# Side-chain replacements in a minibinder against ClpS

The target is the ATP-dependent Clp protease adapter protein ClpS from Actinomycetota: MPTTLEPTQVAEPAADERVAEDHPWIVLVWNDPVNLMSYVTFVLQKLFGYSLEKATELMLDVHQKGRAVVANGTREQAEMHVFRLHEHGLWATMEKDGQDG

The starting binder has 86 residues: DFLDELVERMQRDSGNGRVDFDLILDLIQLNIDFVAGLRAAGTVDRRSVRSFIRTLRELFRRMPGPSRSDRRRFERQMRRLEELRR

This is the structural model for those sequences.
Amino acid sequence: MPTTLEPTQVAEPAADERVAEDHPWIVLVWNDPVNLMSYVTFVLQKLFGYSLEKATELMLDVHQKGRAVVANGTREQAEMHVFRLHEHGLWATMEKDGQDG
Amino acid sequence: DFLDELVERMQRDSGNGRVDFDLILDLIQLNIDFVAGLRAAGTVDRRSVRSFIRTLRELFRRMPGPSRSDRRRFERQMRRLEELRR
Repeated sequence: MPTTLEPTQVAEPAADERVAEDHPWIVLVWNDPVNLMSYVTFVLQKLFGYSLEKATELMLDVHQKGRAVVANGTREQAEMHVFRLHEHGLWATMEKDGQDG
Repeated sequence: DFLDELVERMQRDSGNGRVDFDLILDLIQLNIDFVAGLRAAGTVDRRSVRSFIRTLRELFRRMPGPSRSDRRRFERQMRRLEELRR
């Protein structure tokens, strides 16, 4: 039944975990002192199309928790994201994640 | 301390115990250009820029071995941020 897997899961962690198998790579941005918080927010909006509110939320996670997951995707998509983040001077890495287990 | 650990990482990543000042100063320049855009739009947050300048000065003070050229460029960048902050 596709409906339970989609509608319930668009708002729930379990649905995200199942979708994450198709996009198992996450991209992380790490805290660093050489970038203004508002610059980090700007880059996240520019590269990923986030609303100001979402980009600010992620930036605060970077600043307060040391890192944030800013994107997920295929290996190739994550590599592209990391490259673009590095071009904008942000400290970024990628790793295979999601539910994998 | 977070700043000390960051300096150690920069030294490790260079492979020779030195800080890559060109890279750091280039990154700071990206932020200055961004702030200049905010100033042109009339949306500079003066308190945030002041805090940023303070953090950058502390970081630079902890980084070993800037050349005279590195120091001159950094000081020019800090003066530019101060100008944009006002």

The site on ClpS combines a loop running from N31 to L36, the helical residues S38, Y39 and F42, and a neighbouring patch of E87, H88, G89 and W91. The binder's first helix covers target P33 and W91, its second lies across the loop and reaches target F42, and its third also meets the loop. Both chains have an N31, so watch which is meant. The structures and all effects on binding come from a predictive model's assessment of the interface, not from measurement.

## Trial 1: N31L

Binder N31, in helix 2, hydrogen bonds to target N35 and the backbone of V34 and L36, and rests against Y39. Replacing it with leucine is predicted to weaken binding. The variant cannot be placed reliably, but a likely cause is that leucine, though similar in size, has no amide to pair with the loop.

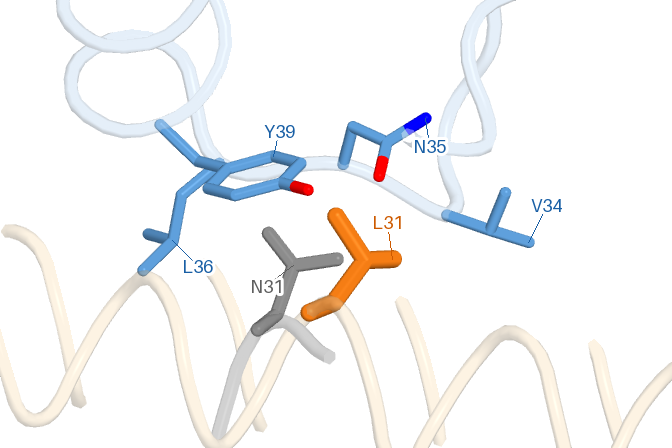
N31L laid onto the earlier pose, with the old side chain gray, the new one orange and target V34, N35, L36 and Y39 blue. In every panel, a dashed line is a polar contact in that particular model; a bond that most other predictions lack is treated as absent in the text.

## Trial 2: L56G

In helix 3 of the starting binder, L56 leans on target V34. With glycine there, computed binding goes down, and the binder's position becomes uncertain. Glycine removes the hydrophobic side chain and tends to loosen helices, so both packing and fold may suffer.

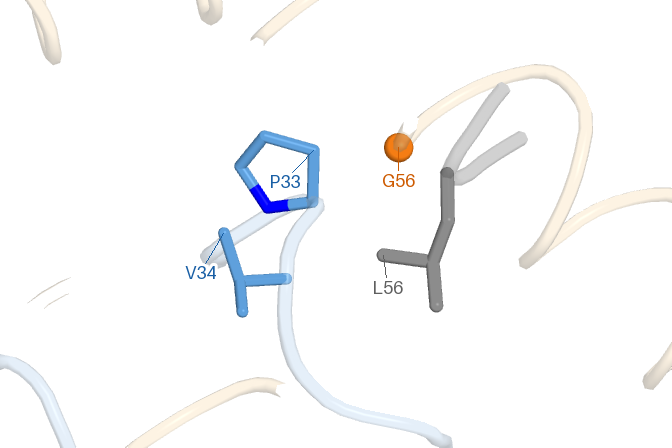
L56G beside target P33 and V34.

## Trial 3: L30K

Lysine replaces binder L30, a helix 2 residue that only grazes target Y39 and H88. The replacement is expected to reduce affinity. No dependable arrangement emerges, though a charged, flexible side chain may be a poor match for this aromatic edge of the site.

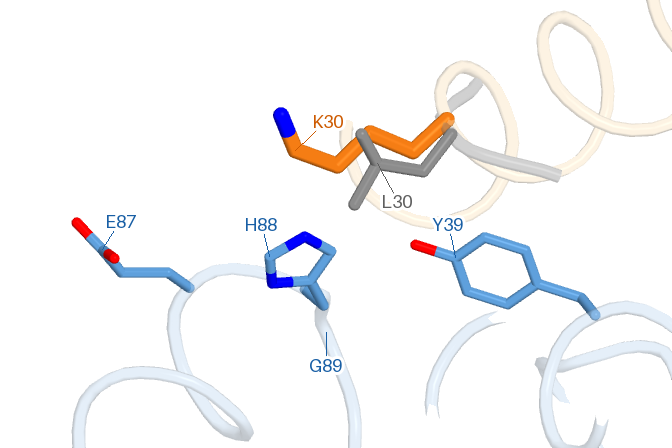
L30K overlaid on the earlier pose, near target Y39, E87, H88 and G89.

## Trial 4: N31Y

Binder N31, with its hydrogen bonds to the target loop, now becomes tyrosine. The modelled interface deteriorates, leaving the start as the best design so far. The new contacts are uncertain. Tyrosine can hydrogen bond, but its hydroxyl sits beyond a bulky ring and probably overshoots the amide's partners.

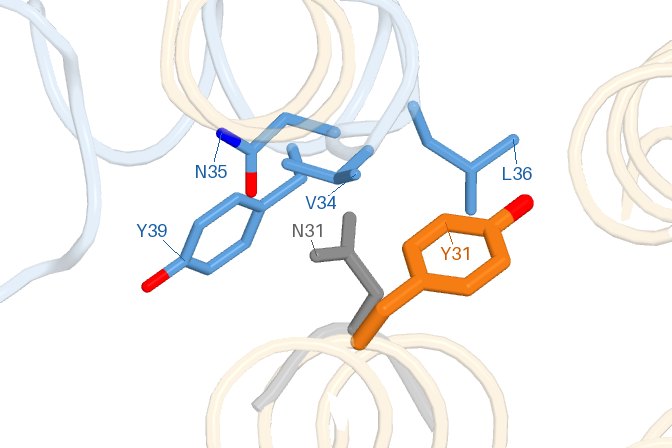
N31Y superimposed on the earlier pose, with target V34, N35, L36 and Y39.

## Trial 5: F52Y

Binder F52, in helix 3, lies against target V34, N35 and L36, and tyrosine adds a hydroxyl to its ring. Computed binding goes up sharply, making this the best design so far.

Y52 still presses against V34 and L36, loses the packing with N35, and gains a hydrogen bond to the V34 backbone. Loops often leave backbone groups available for pairing, and tyrosine probably succeeds by satisfying one while retaining most of the ring's hydrophobic contact.

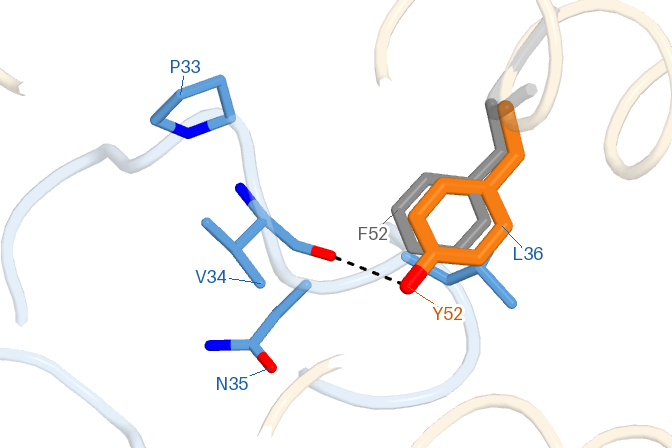
F52Y against target P33, V34, N35 and L36.

## Trial 6: L56F

With Y52 carried forward, binder L56 makes only glancing contact with target P33 and V34. Phenylalanine in its place is predicted to weaken binding greatly, and no trustworthy placement results. The ring may crowd the loop or the binder's own helices. Since glycine also loses, the position seems to suit a medium-sized hydrophobic residue.

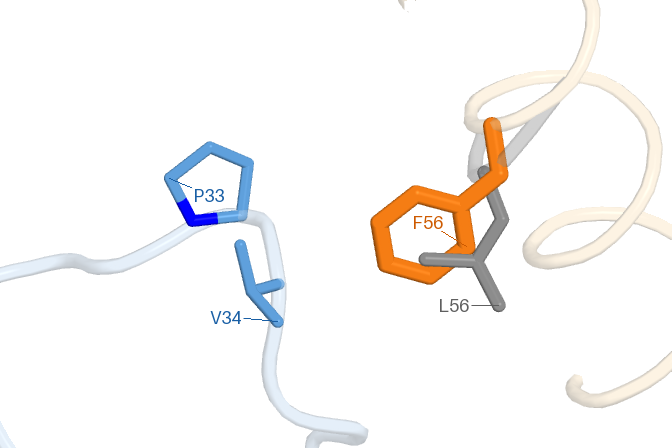
L56F next to target P33 and V34.

## Trial 7: N31K

In the Y52 design, binder N31 hydrogen bonds to target N35 and the L36 backbone and touches Y39. Changing it to lysine is expected to reduce affinity substantially. The bound geometry is unresolved, but lysine is longer, charged and unable to accept a hydrogen bond, so it probably cannot reproduce the amide's fit.

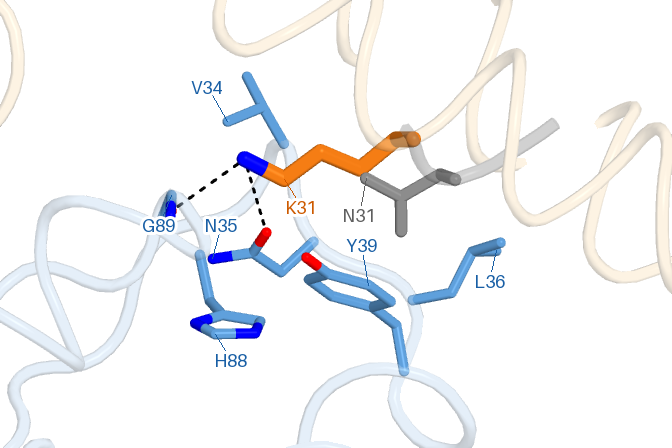
N31K among target V34, N35, L36, Y39, H88 and G89.

## Trial 8: F34D

Binder F34, in helix 2, covers target S38, Y39 and F42. When aspartate takes its place, the modelled interface deteriorates badly. The new contacts cannot be read with confidence. A short carboxylate would cover little of this largely aromatic surface and would be costly to pull away from water.

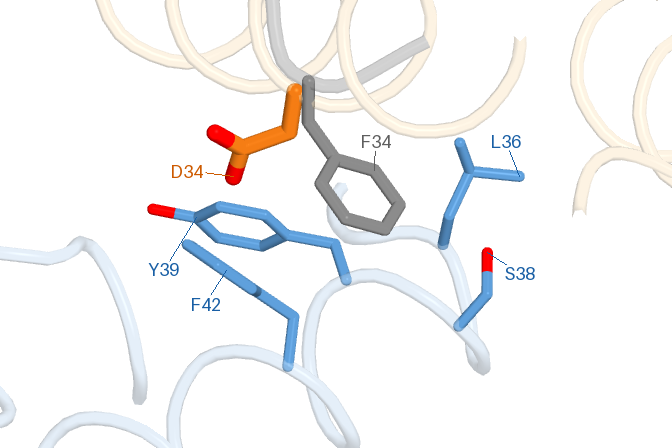
F34D laid onto the earlier pose, facing target L36, S38, Y39 and F42.

## Trial 9: I24F

Phenylalanine replaces binder I24, which sits in helix 2 and touches target V34. This is expected to enhance affinity, and F24 joins Y52 in the best design so far.

The ring contacts the same valine, while binder F2 loses its packing against target N31 and D32. The contacts alone do not explain the gain, although a broader side chain may fit around V34 more snugly.

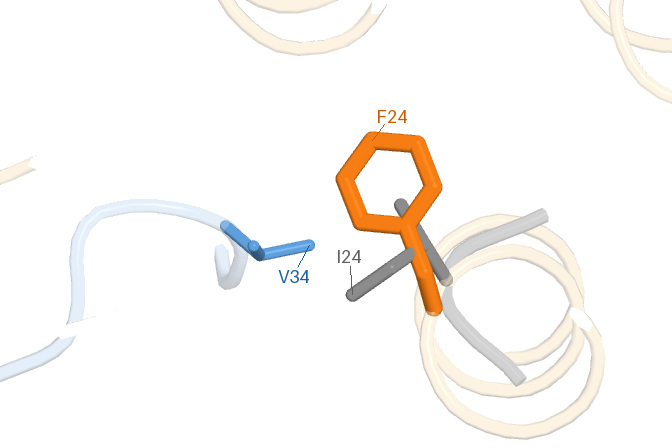
I24F beside target V34.

## Trial 10: F24Y

The binder's new F24, resting on target V34, is changed to tyrosine. Computed binding goes down, so F24 stays. Y24 still touches V34 but forms no hydrogen bond to the target. Unlike the hydroxyl at position 52, this one may give up contact with water without finding a partner in return.

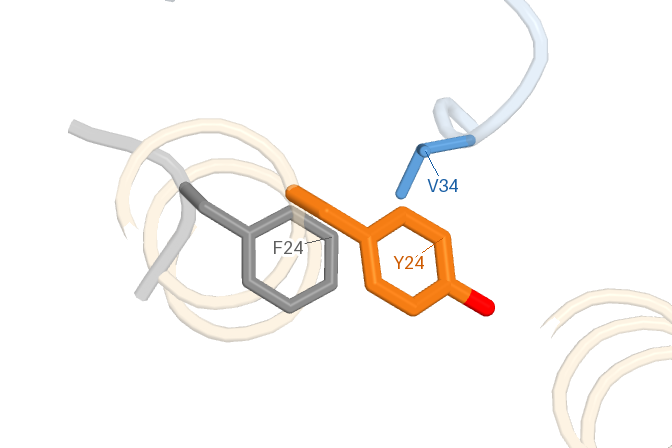
F24Y with target V34.

## Trial 11: F34M

Methionine replaces binder F34 over target S38, Y39 and F42. The predicted result is much weaker binding, with no settled position for the binder. Methionine is hydrophobic but flexible, which suggests that this patch favors the flat, rigid face of a ring.

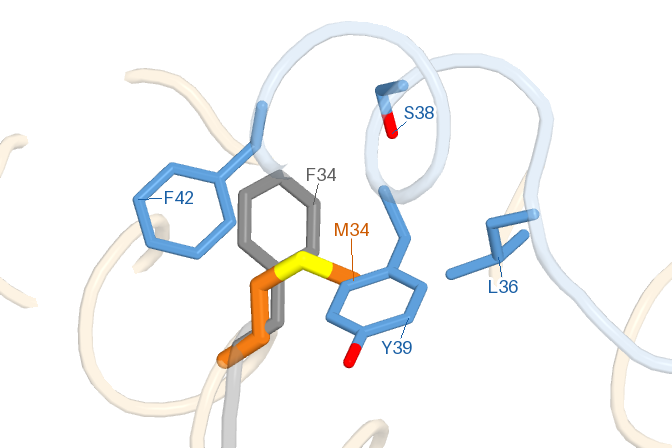
F34M overlaid on the earlier pose, with target L36, S38, Y39 and F42.

## Trial 12: R9Q

Binder R9, in helix 1, lies against target W91. With glutamine there, computed binding drops steeply, and the model cannot place the binder with any certainty. Arginine's long chain and flat, positive tip suit a tryptophan ring, so the shorter, neutral glutamine may forfeit a cation–π interaction.

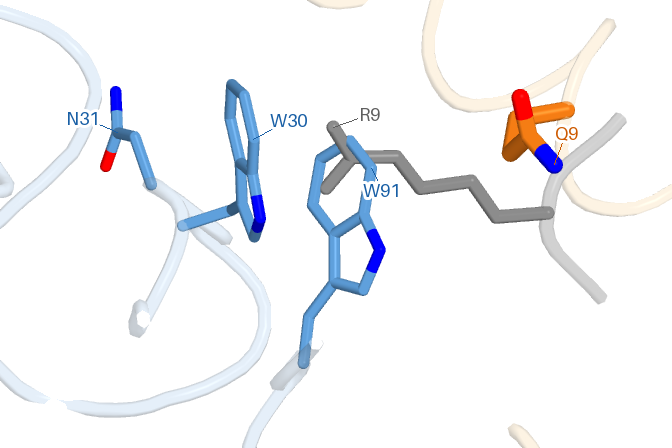
R9Q near target W30, N31 and W91.

## Trial 13: L30N

At this stage binder L30 skims target Y39, E87, H88 and G89. Replacing it with asparagine is expected to reduce affinity greatly.

N30 still brushes Y39, H88 and G89. Elsewhere, binder R9 gains a salt bridge with target D32, and binder N31 gains a hydrogen bond to the target's V34 backbone. These contacts do not account for the loss. Leucine's hydrophobic bulk or stronger helix preference may matter more than its light contact suggests.

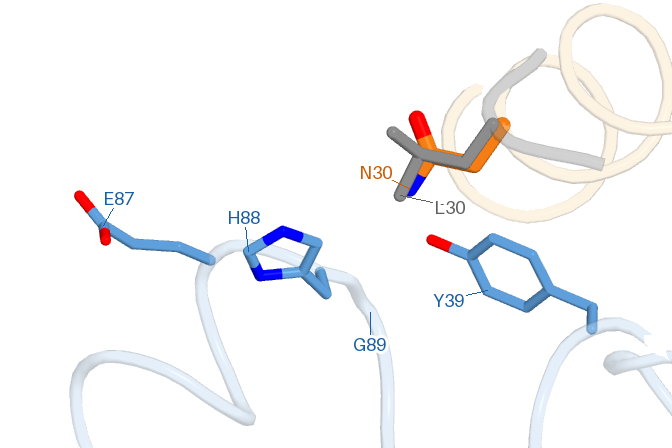
L30N alongside target Y39, E87, H88 and G89.

## Trial 14: N31A

Alanine trims binder N31 to a methyl group, removing the amide that bonds to target N35 and the L36 backbone. The modelled interface deteriorates severely, and the docking is unreliable. Because such a small residue also loses, crowding alone is unlikely to explain the results here. Loss of the amide's hydrogen bonds fits them all.

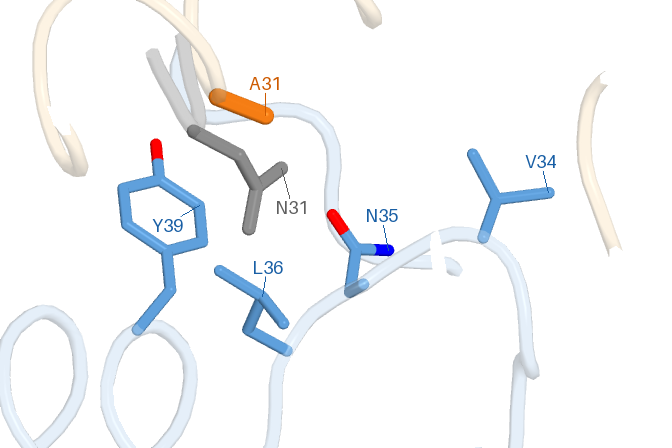
N31A opposite target V34, N35, L36 and Y39.

## Trial 15: F34L

Binder F34, still against target S38, Y39 and F42, becomes leucine. Binding is predicted to weaken markedly. There is no reliable complex to inspect, but leucine is hydrophobic and comfortable in a helix, so the missing aromatic face is again the likeliest cause.

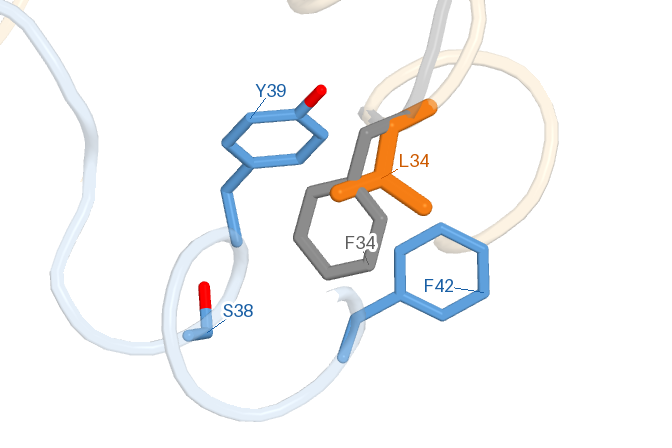
F34L superimposed on the earlier pose, with target S38, Y39 and F42.

## Trial 16: L27R

Binder L27, in helix 2, contacts target V34 and G89. Arginine here is predicted to strengthen binding greatly, and R27 is carried forward with F24 and Y52.

R27 keeps both packing partners while adding a salt bridge to target D32 and a hydrogen bond to the G89 backbone. Binder F2 also regains contact with target N31, and binder N31 recovers its bond to the target's V34 backbone. Arginine's hydrocarbon stem probably does the leucine's job, while its charged tip engages polar groups that leucine cannot.

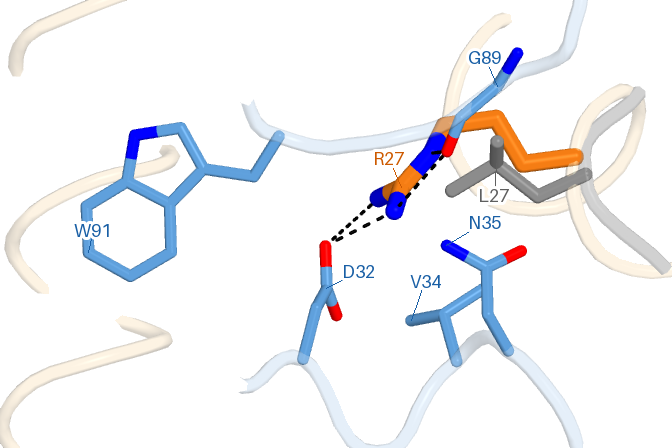
L27R among target D32, V34, N35, G89 and W91.

## Trial 17: L30A

In the R27 design, binder L30 sits against target H88. When it is shortened to alanine, computed binding goes down, so leucine is retained. A30 no longer reaches H88 and only grazes target Y39. Together with the lysine and asparagine results, this points to a need for nonpolar bulk.

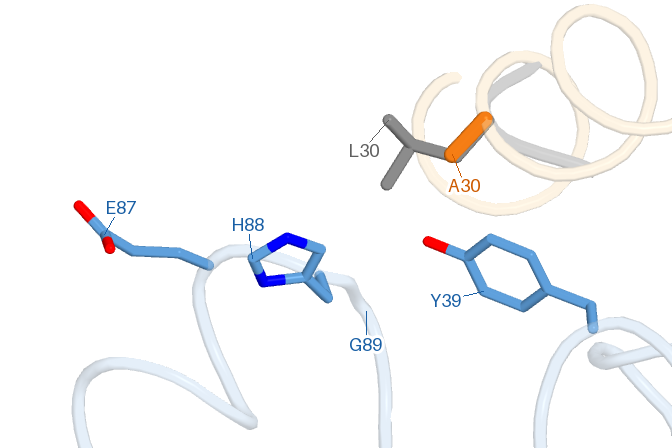
L30A near target Y39, E87, H88 and G89.

## The best design: I24F, L27R and F52Y

The design from trial 16 is the overall best, with a confidently modelled interface and far stronger predicted binding than the start: DFLDELVERMQRDSGNGRVDFDLFLDRIQLNIDFVAGLRAAGTVDRRSVRSYIRTLRELFRRMPGPSRSDRRRFERQMRRLEELRR

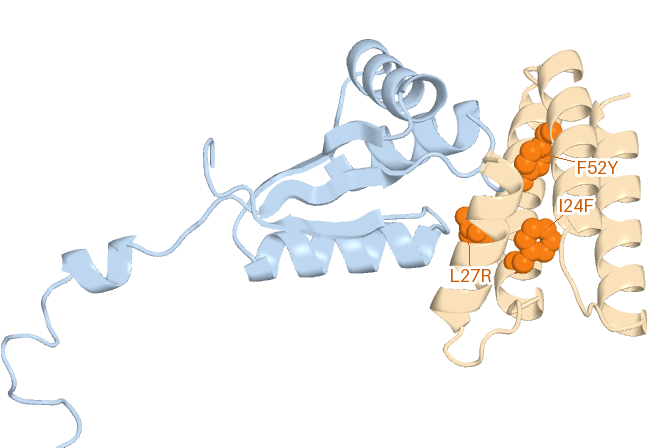
The whole complex, with the target pale blue, the binder pale orange and the I24F, L27R and F52Y side chains as orange spheres.

## What ClpS wants from a binder

The predictions favor a binder that surrounds target P33 and V34 with hydrophobic side chains and pairs with the polar groups nearby. Binder F2, L3 and L6 cover P33, while F24, R27 and Y52 enclose V34. The amide of binder N31 and the hydroxyl of Y52 bond to the loop's backbone. Arginine is favored at binder positions 9 and 27: in the best design both form salt bridges with target D32, with R9 also lying on W91 and R27 bonding to the G89 backbone.

For the target's Y39 and F42 patch, the predictions favor phenylalanine at binder position 34 over aliphatic or acidic residues. They also favor leucine at binder positions 30 and 56, even where direct contact is light. They argue against replacing binder N31, putting a polar or small residue at 30, using glycine or a bulky ring at 56, or adding a hydroxyl at 24, where it finds no partner on the target.